Our target is the flagellar export protein FliJ from Rhodobacterales: MNRGDLTRLATLAAMKRDADLQGLSAIAARMATIQAEIDRVRAEASLRAGSAELDPSRMSGSDVMWERWIAGVLVRLQRQMADLAVAREAYLQRARQSFGRAEALRTLEERHDRDKKR

Our starting design is a minibinder of 67 residues: MSEEEKKKRKKELKKIIEELFPNLEKQFKEFKKNYNPDNPEDRFMGKAFTFAFEVLIDLREDLDKEE

Folding the sequences together gives this model.
Amino acid sequence: MNRGDLTRLATLAAMKRDADLQGLSAIAARMATIQAEIDRVRAEASLRAGSAELDPSRMSGSDVMWERWIAGVLVRLQRQMADLAVAREAYLQRARQSFGRAEALRTLEERHDRDKKR
Amino acid sequence: MSEEEKKKRKKELKKIIEELFPNLEKQFKEFKKNYNPDNPEDRFMGKAFTFAFEVLIDLREDLDKEE
């Protein structure tokens, strides 16, 4: 393998590694956003439950419907989190592969430079 | 990151992949002619060729998925 091709291959492998790491980071950021939304929705549900307890006249049919709507929102958000967790595992495996390939090609590039015959 | 910079980078990467693929195939064919599985240097080089092809194939797939 000539030096020019080897340098280009090592560069491409590093670019692939960096792209896969960026994908993993993007998934982590999406999961953090969804978790913050879950926390916010749960906090609001707790405040509303406290208000209904202090004023029994607020236990109307619209309150029951609102509680069912909130429960549906939480189920949907937690499903999104579960899907992201599955995707995160796939990206982690992909990042491990691309990292190992980049390291192997860098090692080959370093050996080629050390064995420089010209 | 501008859309023009992304498009220019994508075209450059595709060009590099198209140039490297046939050269790598030719070199791998020559390497296989004298491959000795009992030689640790040949095993190392065989692995390096495999990783190089896998990088090119995976990058090509990534670029094809981008619109």

The site joins two largely helical stretches of the target. One runs from Met1 to Asp20, with nonpolar Leu9 and Leu12 between charged Arg8 and Lys16. The other runs from Arg94 to Arg111, setting Ala104 and Leu108 among arginines. The binder's first helix meets the first stretch, and its second helix reaches both. All structures and binding outcomes here are computed rather than measured. Each trial alters the best design so far, which we call the template.

We begin with Phe44Asn and Leu56Phe in the binder's second helix. Phe44 rests against target Leu108 and Arg111, and Leu56 against target Leu9. Compared with the template, the pair is predicted to make a far poorer binder. The variant cannot be placed reliably on the target. Lost nonpolar surface or crowding near Leu9 could be responsible.

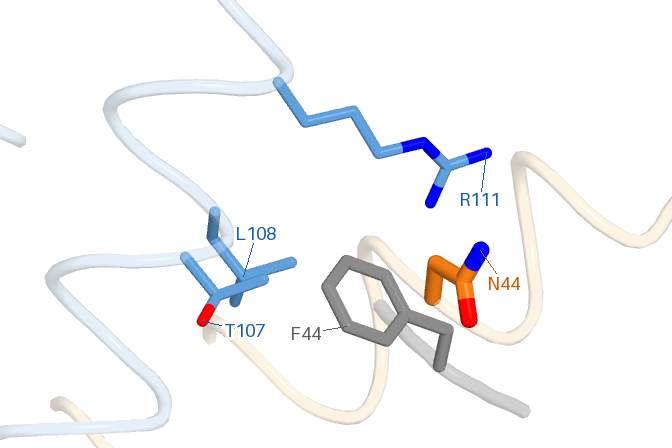
Binder Phe44Asn, with the old side chain in gray, the new in orange, and target Thr107, Leu108 and Arg111 in blue. Dashes in these pictures mark polar contacts in a single prediction; a bond that most other predictions lack is treated as absent in the text.

Next come Glu19Asp and Glu54Gln. Glu19 forms a salt bridge with target Arg8, while Glu54 lies against target Arg101 and pairs with its charge. Predicted binding goes down. The shorter Asp19 has no stable partner, and Gln54 stays against Arg101 with a hydrogen bond replacing the salt bridge. Either loss may contribute.

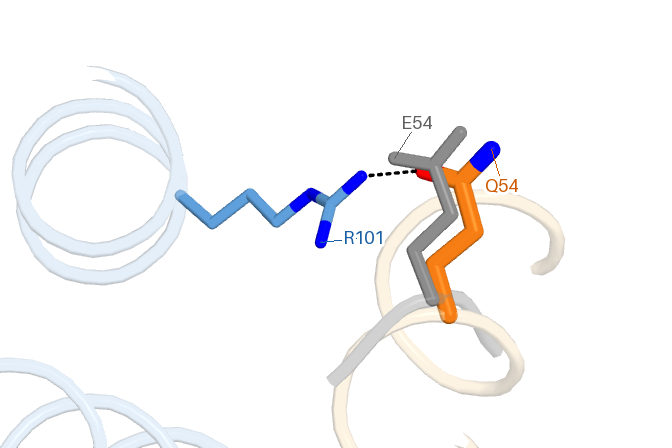
Binder Glu54Gln beside target Arg101.

Now take Ile17Val and Leu59Arg. Ile17 grazes target Leu12, and Leu59 sits against target Leu12 and Lys16. The modeling suggests much looser binding. No trustworthy arrangement emerges, though an arginine beside a leucine and a positive lysine is a plausible mismatch.

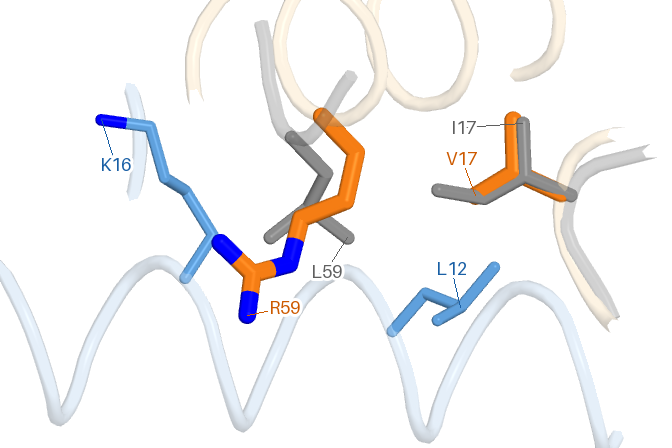
Binder Leu59Arg and Ile17Val with target Leu12 and Lys16.

Phe44Tyr adds a hydroxyl to the ring against target Leu108 and Arg111, while Leu59Val shortens the side chain against target Leu12 and Lys16. The computed verdict is strongly detrimental. The complex is too uncertain for contacts to explain why such modest substitutions cost so much.

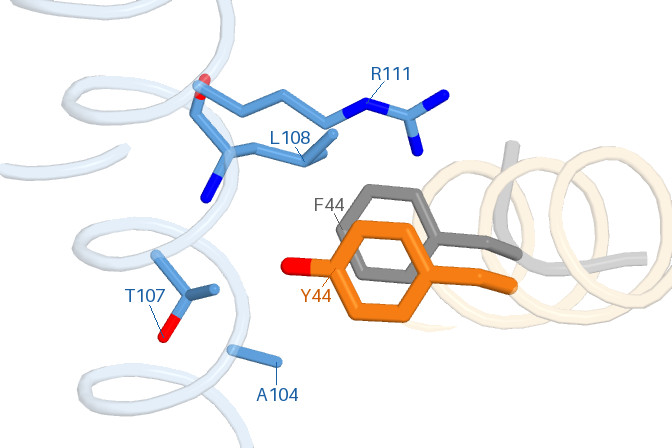
Binder Phe44Tyr with target Ala104, Thr107, Leu108 and Arg111.

The next trial combines Glu19Arg, at the salt bridge to target Arg8, with Phe51His, at the ring covering target Arg101 and Ala104. We get a poorer predicted binder than the template. Arg19 puts positive charge near Arg8, and His51 keeps only Ala104. Repulsion and reduced packing probably outweigh a new contact between binder Ala48 and target Leu108.

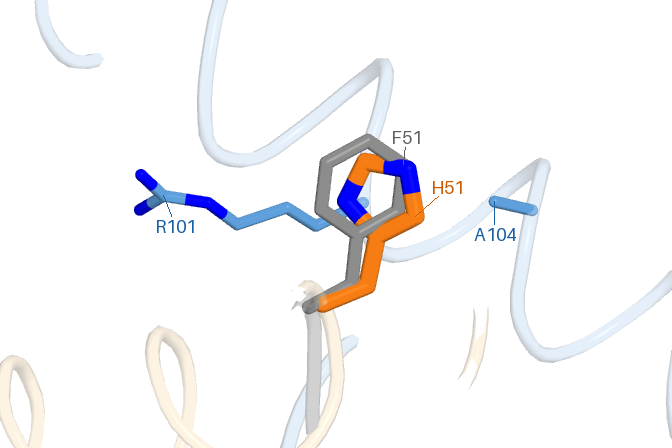
Binder Phe51His with target Arg101 and Ala104.

Consider Leu56Ile and Asp58Ser. Leu56 touches target Leu9, and Asp58 makes a salt bridge to target Arg101. Predicted binding falls sharply. We have no dependable structure to inspect, but serine cannot supply that charge, and isoleucine's branching near the backbone may fit poorly.

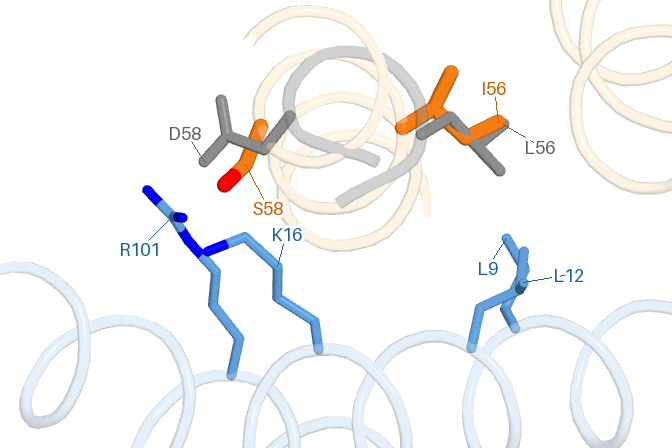
Binder Asp58Ser and Leu56Ile with target Leu9, Leu12, Lys16 and Arg101.

In the first helix, Ile16Ala and Ile17Val trim neighboring side chains. Both isoleucines brush target Leu12, and Ile16 also brushes target Arg8. The modeled complex suggests looser binding. Ala16 keeps its light contacts, Val17 has no lasting one, and binder Val55 loses Leu12, although binder Gln27 gains a hydrogen bond to the backbone of target Asn2. The isoleucines may support the packing around them.

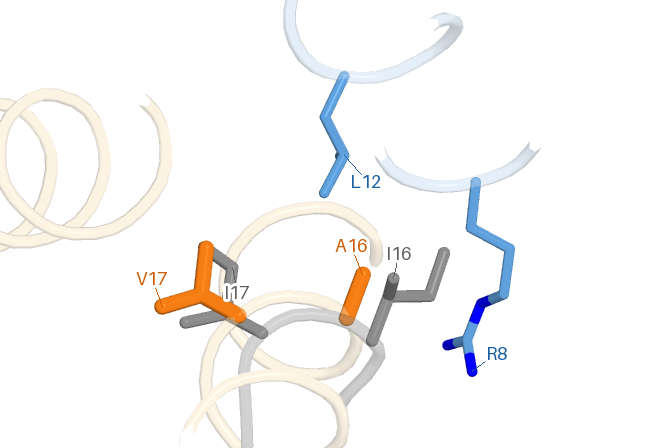
Binder Ile16Ala and Ile17Val with target Arg8 and Leu12.

Then we have Phe21Leu and Glu54Gly. Phe21 has no consistent contact with the target, whereas Glu54 makes that salt bridge to Arg101. The predicted effect is beneficial, and both substitutions enter the template. Leu21 remains off the interface, and Gly54 hardly reaches Arg101. The contacts do not explain the gain, but this salt bridge appears dispensable here.

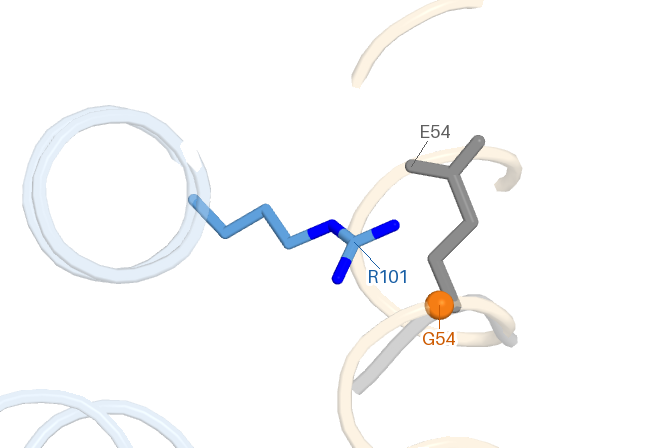
Binder Glu54Gly beside target Arg101.

On this template we try Phe51Trp and Asp62Gln. Phe51 covers target Arg101 and Ala104; Asp62 pairs with target Lys16 while lying near the like charge of target Asp20. The prediction is a much poorer binder. Its placement is unresolved. Tryptophan may be too bulky, or losing the salt bridge may outweigh any relief from repulsion.

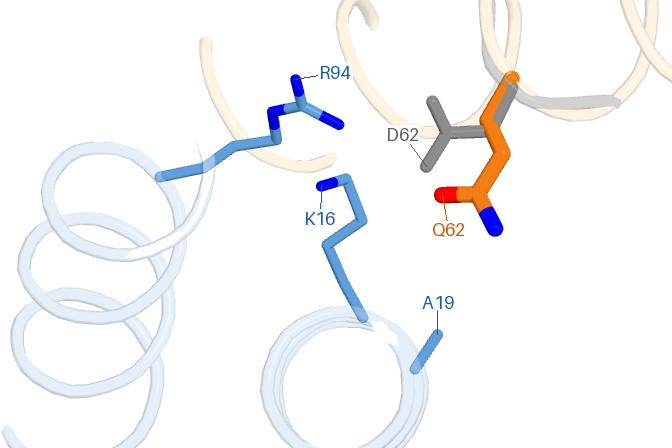
Binder Asp62Gln with target Lys16, Ala19 and Arg94.

Phe44Tyr now returns with Ala48Met, a helical turn away. Phe44 lies on target Leu108 and Arg111, while Ala48 only skims target Leu105 and Leu108. Predicted binding goes up, and we carry both forward. Tyr44 keeps the ring's contacts, and Met48 settles against target Ala104 and Leu108. Binder Gln27 also moves its backbone hydrogen bond from target Met1 to Asn2. Methionine plausibly fills nonpolar space that alanine leaves open, though its contribution is not isolated.

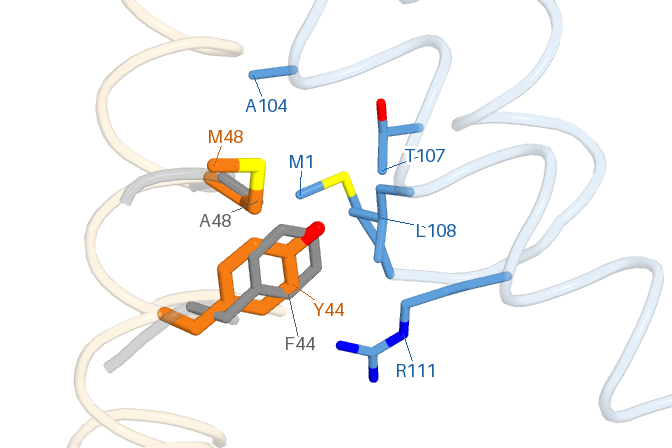
Binder Phe44Tyr and Ala48Met with target Met1, Ala104, Thr107, Leu108 and Arg111.

Next are Phe49Ala and Leu59Glu. Phe49 contacts target Met1, and Leu59 spans target Leu12 and Lys16. Modeling points to greatly loosened binding. No convincing complex forms. Glutamate could in principle pair with the lysine, but both substitutions remove nonpolar surface, which may matter more.

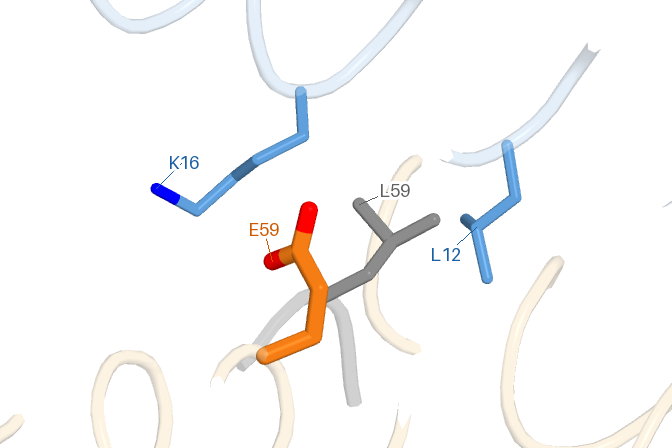
Binder Leu59Glu with target Leu12 and Lys16.

Tyr44Trp enlarges the ring against target Leu108 and Arg111, while Phe49Gly removes the ring against target Met1. The calculation finds this highly detrimental. Trp44 keeps its partners, but Gly49 loses Met1 and the binder shifts. Its Ile16 and Ile17 move onto target Leu12, with Ile16 also reaching target Met15. Meanwhile binder Glu41, Met45 and Met48 lose target Arg111, Leu108 and Ala104, respectively. Either substitution could have unseated the second helix.

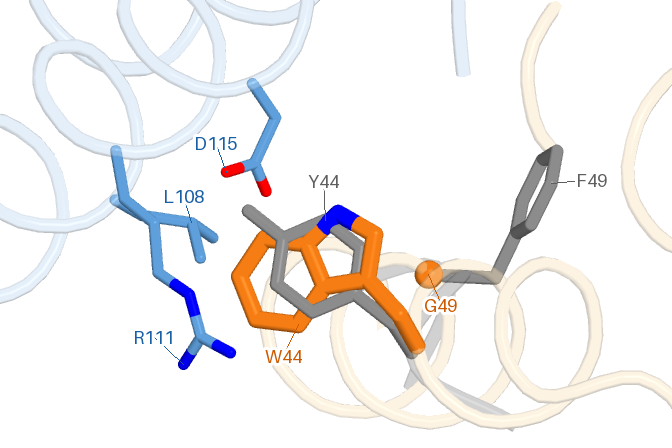
Binder Tyr44Trp and Phe49Gly with target Leu108, Arg111 and Asp115, the template overlaid on the variant's pose.

Now consider Leu13Tyr and Leu56Phe, replacing leucines that touch target Met15 and Leu9, respectively. Against the template, the expected result is a far poorer binder. Its position on the target is uncertain. Both trials containing Leu56Phe fare badly, which suggests limited room by Leu9, but neither tests it alone.

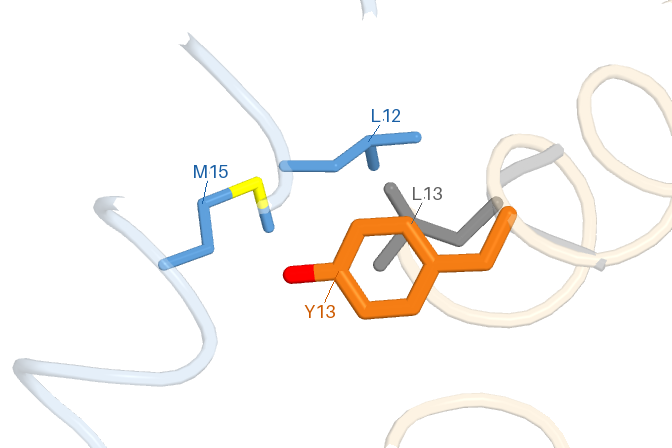
Binder Leu13Tyr with target Leu12 and Met15, the variant overlaid on the template's pose.

We turn to Leu24Ile and Leu59Val. In this template Leu24 touches target Met1, and Leu59 still meets target Leu12 and Lys16. Predicted binding is about flat, so the template stays. Ile24 adds target Asp5 and Leu9, Val59 keeps only Lys16, and binder Asp62 loses its salt bridge to target Arg94. Gains and losses may cancel. Notice that Leu59Val and Phe44Tyr, so costly together earlier, are each tolerated in other company.

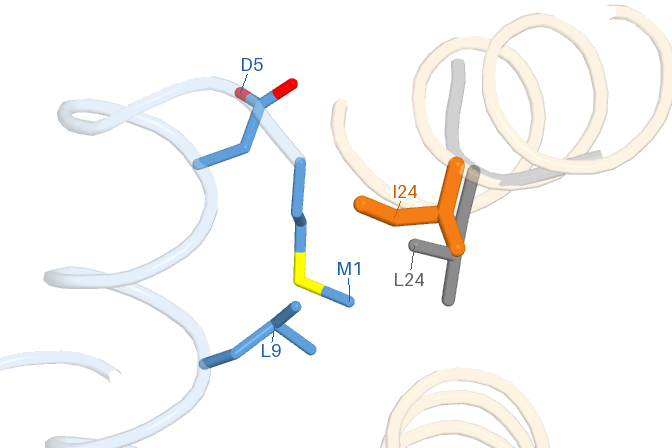
Binder Leu24Ile with target Met1, Asp5 and Leu9.

Take Leu20Met and Gly54Met. Leu20 nestles among target Asp5, Arg8 and Leu9, while Gly54 scarcely meets target Arg101. The modeled complex suggests far weaker binding. Met20 retains only Arg8, and Met54 finds no stable partner. Binder Met48, Phe51 and Val55 gain target Met1, Leu105 and Leu9, respectively, while binder Gln27, Glu41 and Met45 lose target Asn2, Arg111 and Leu108. Leucine's branched shape at position 20 may help keep the interface aligned.

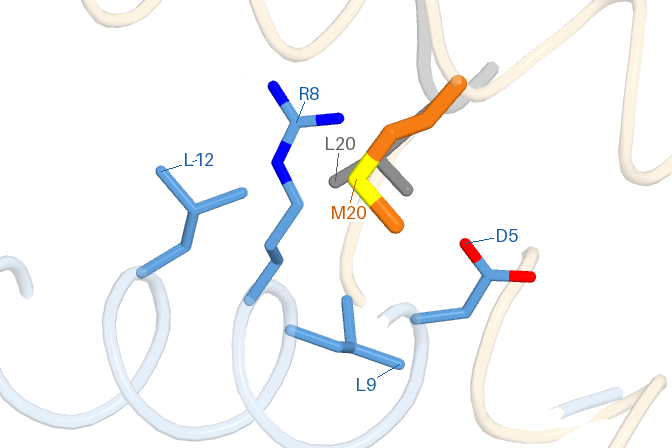
Binder Leu20Met with target Asp5, Arg8, Leu9 and Leu12.

Lys10Arg and Lys11Glu change first-helix residues that make no persistent contact with the target. The predicted effect is essentially inconsequential, and we keep the template. Neither new side chain engages the target, which probably explains why even a charge reversal is tolerated.

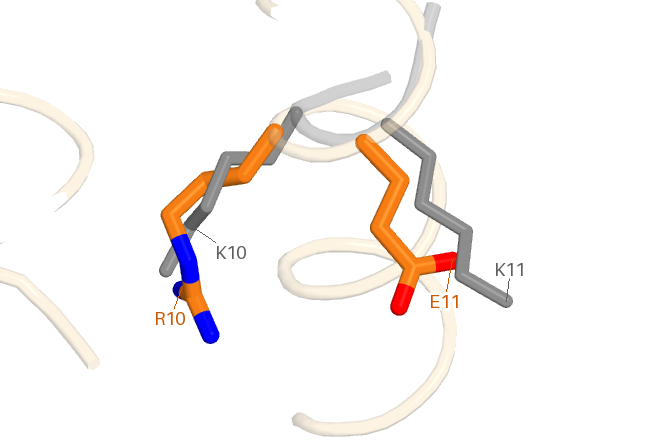
Binder Lys10Arg and Lys11Glu, with no target residue near enough to draw.

The best design therefore carries Phe21Leu, Phe44Tyr, Ala48Met and Glu54Gly. It has a confidently modeled interface and is predicted to bind far better than the starting design. Here is its sequence: MSEEEKKKRKKELKKIIEELLPNLEKQFKEFKKNYNPDNPEDRYMGKMFTFAFGVLIDLREDLDKEE

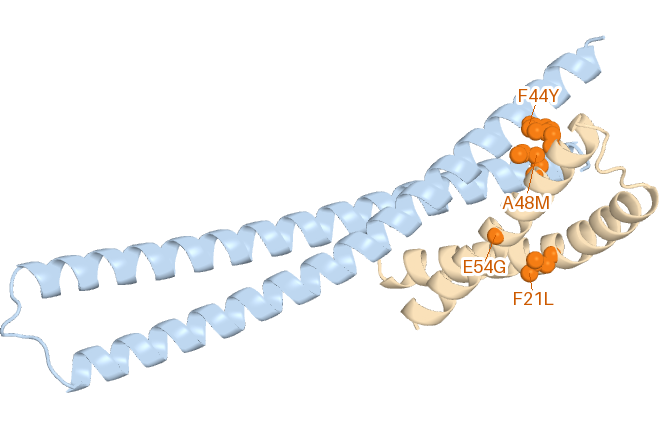
The final complex, with the target in pale blue, the binder in pale orange and side chains changed from the start as orange spheres.

So what does this target want? The predictions favor a nonpolar binder face edged with complementary charges. Binder leucines 13, 20, 24, 56 and 59, with Phe49, Ala52 and Val55, cover the target's first stretch, where binder Gln27 adds hydrogen bonds. Binder Tyr44, Met45, Met48 and Phe51 cover the patch around target Ala104 and Leu108, with a long nonpolar side chain apparently welcome at 48. Acidic residues at binder positions 19, 41, 58 and 62 meet the target's arginines and Lys16, while position 54 can do without one.

The predictions disfavor variants that strip the ring from binder position 44 or 49, put charge at 59, reshape 20, 51 or 56, trim 16 and 17 together, or disturb the acids at 19, 58 and 62. Because every substitution comes with a partner, treat each preference as an inference that may depend on the surrounding sequence.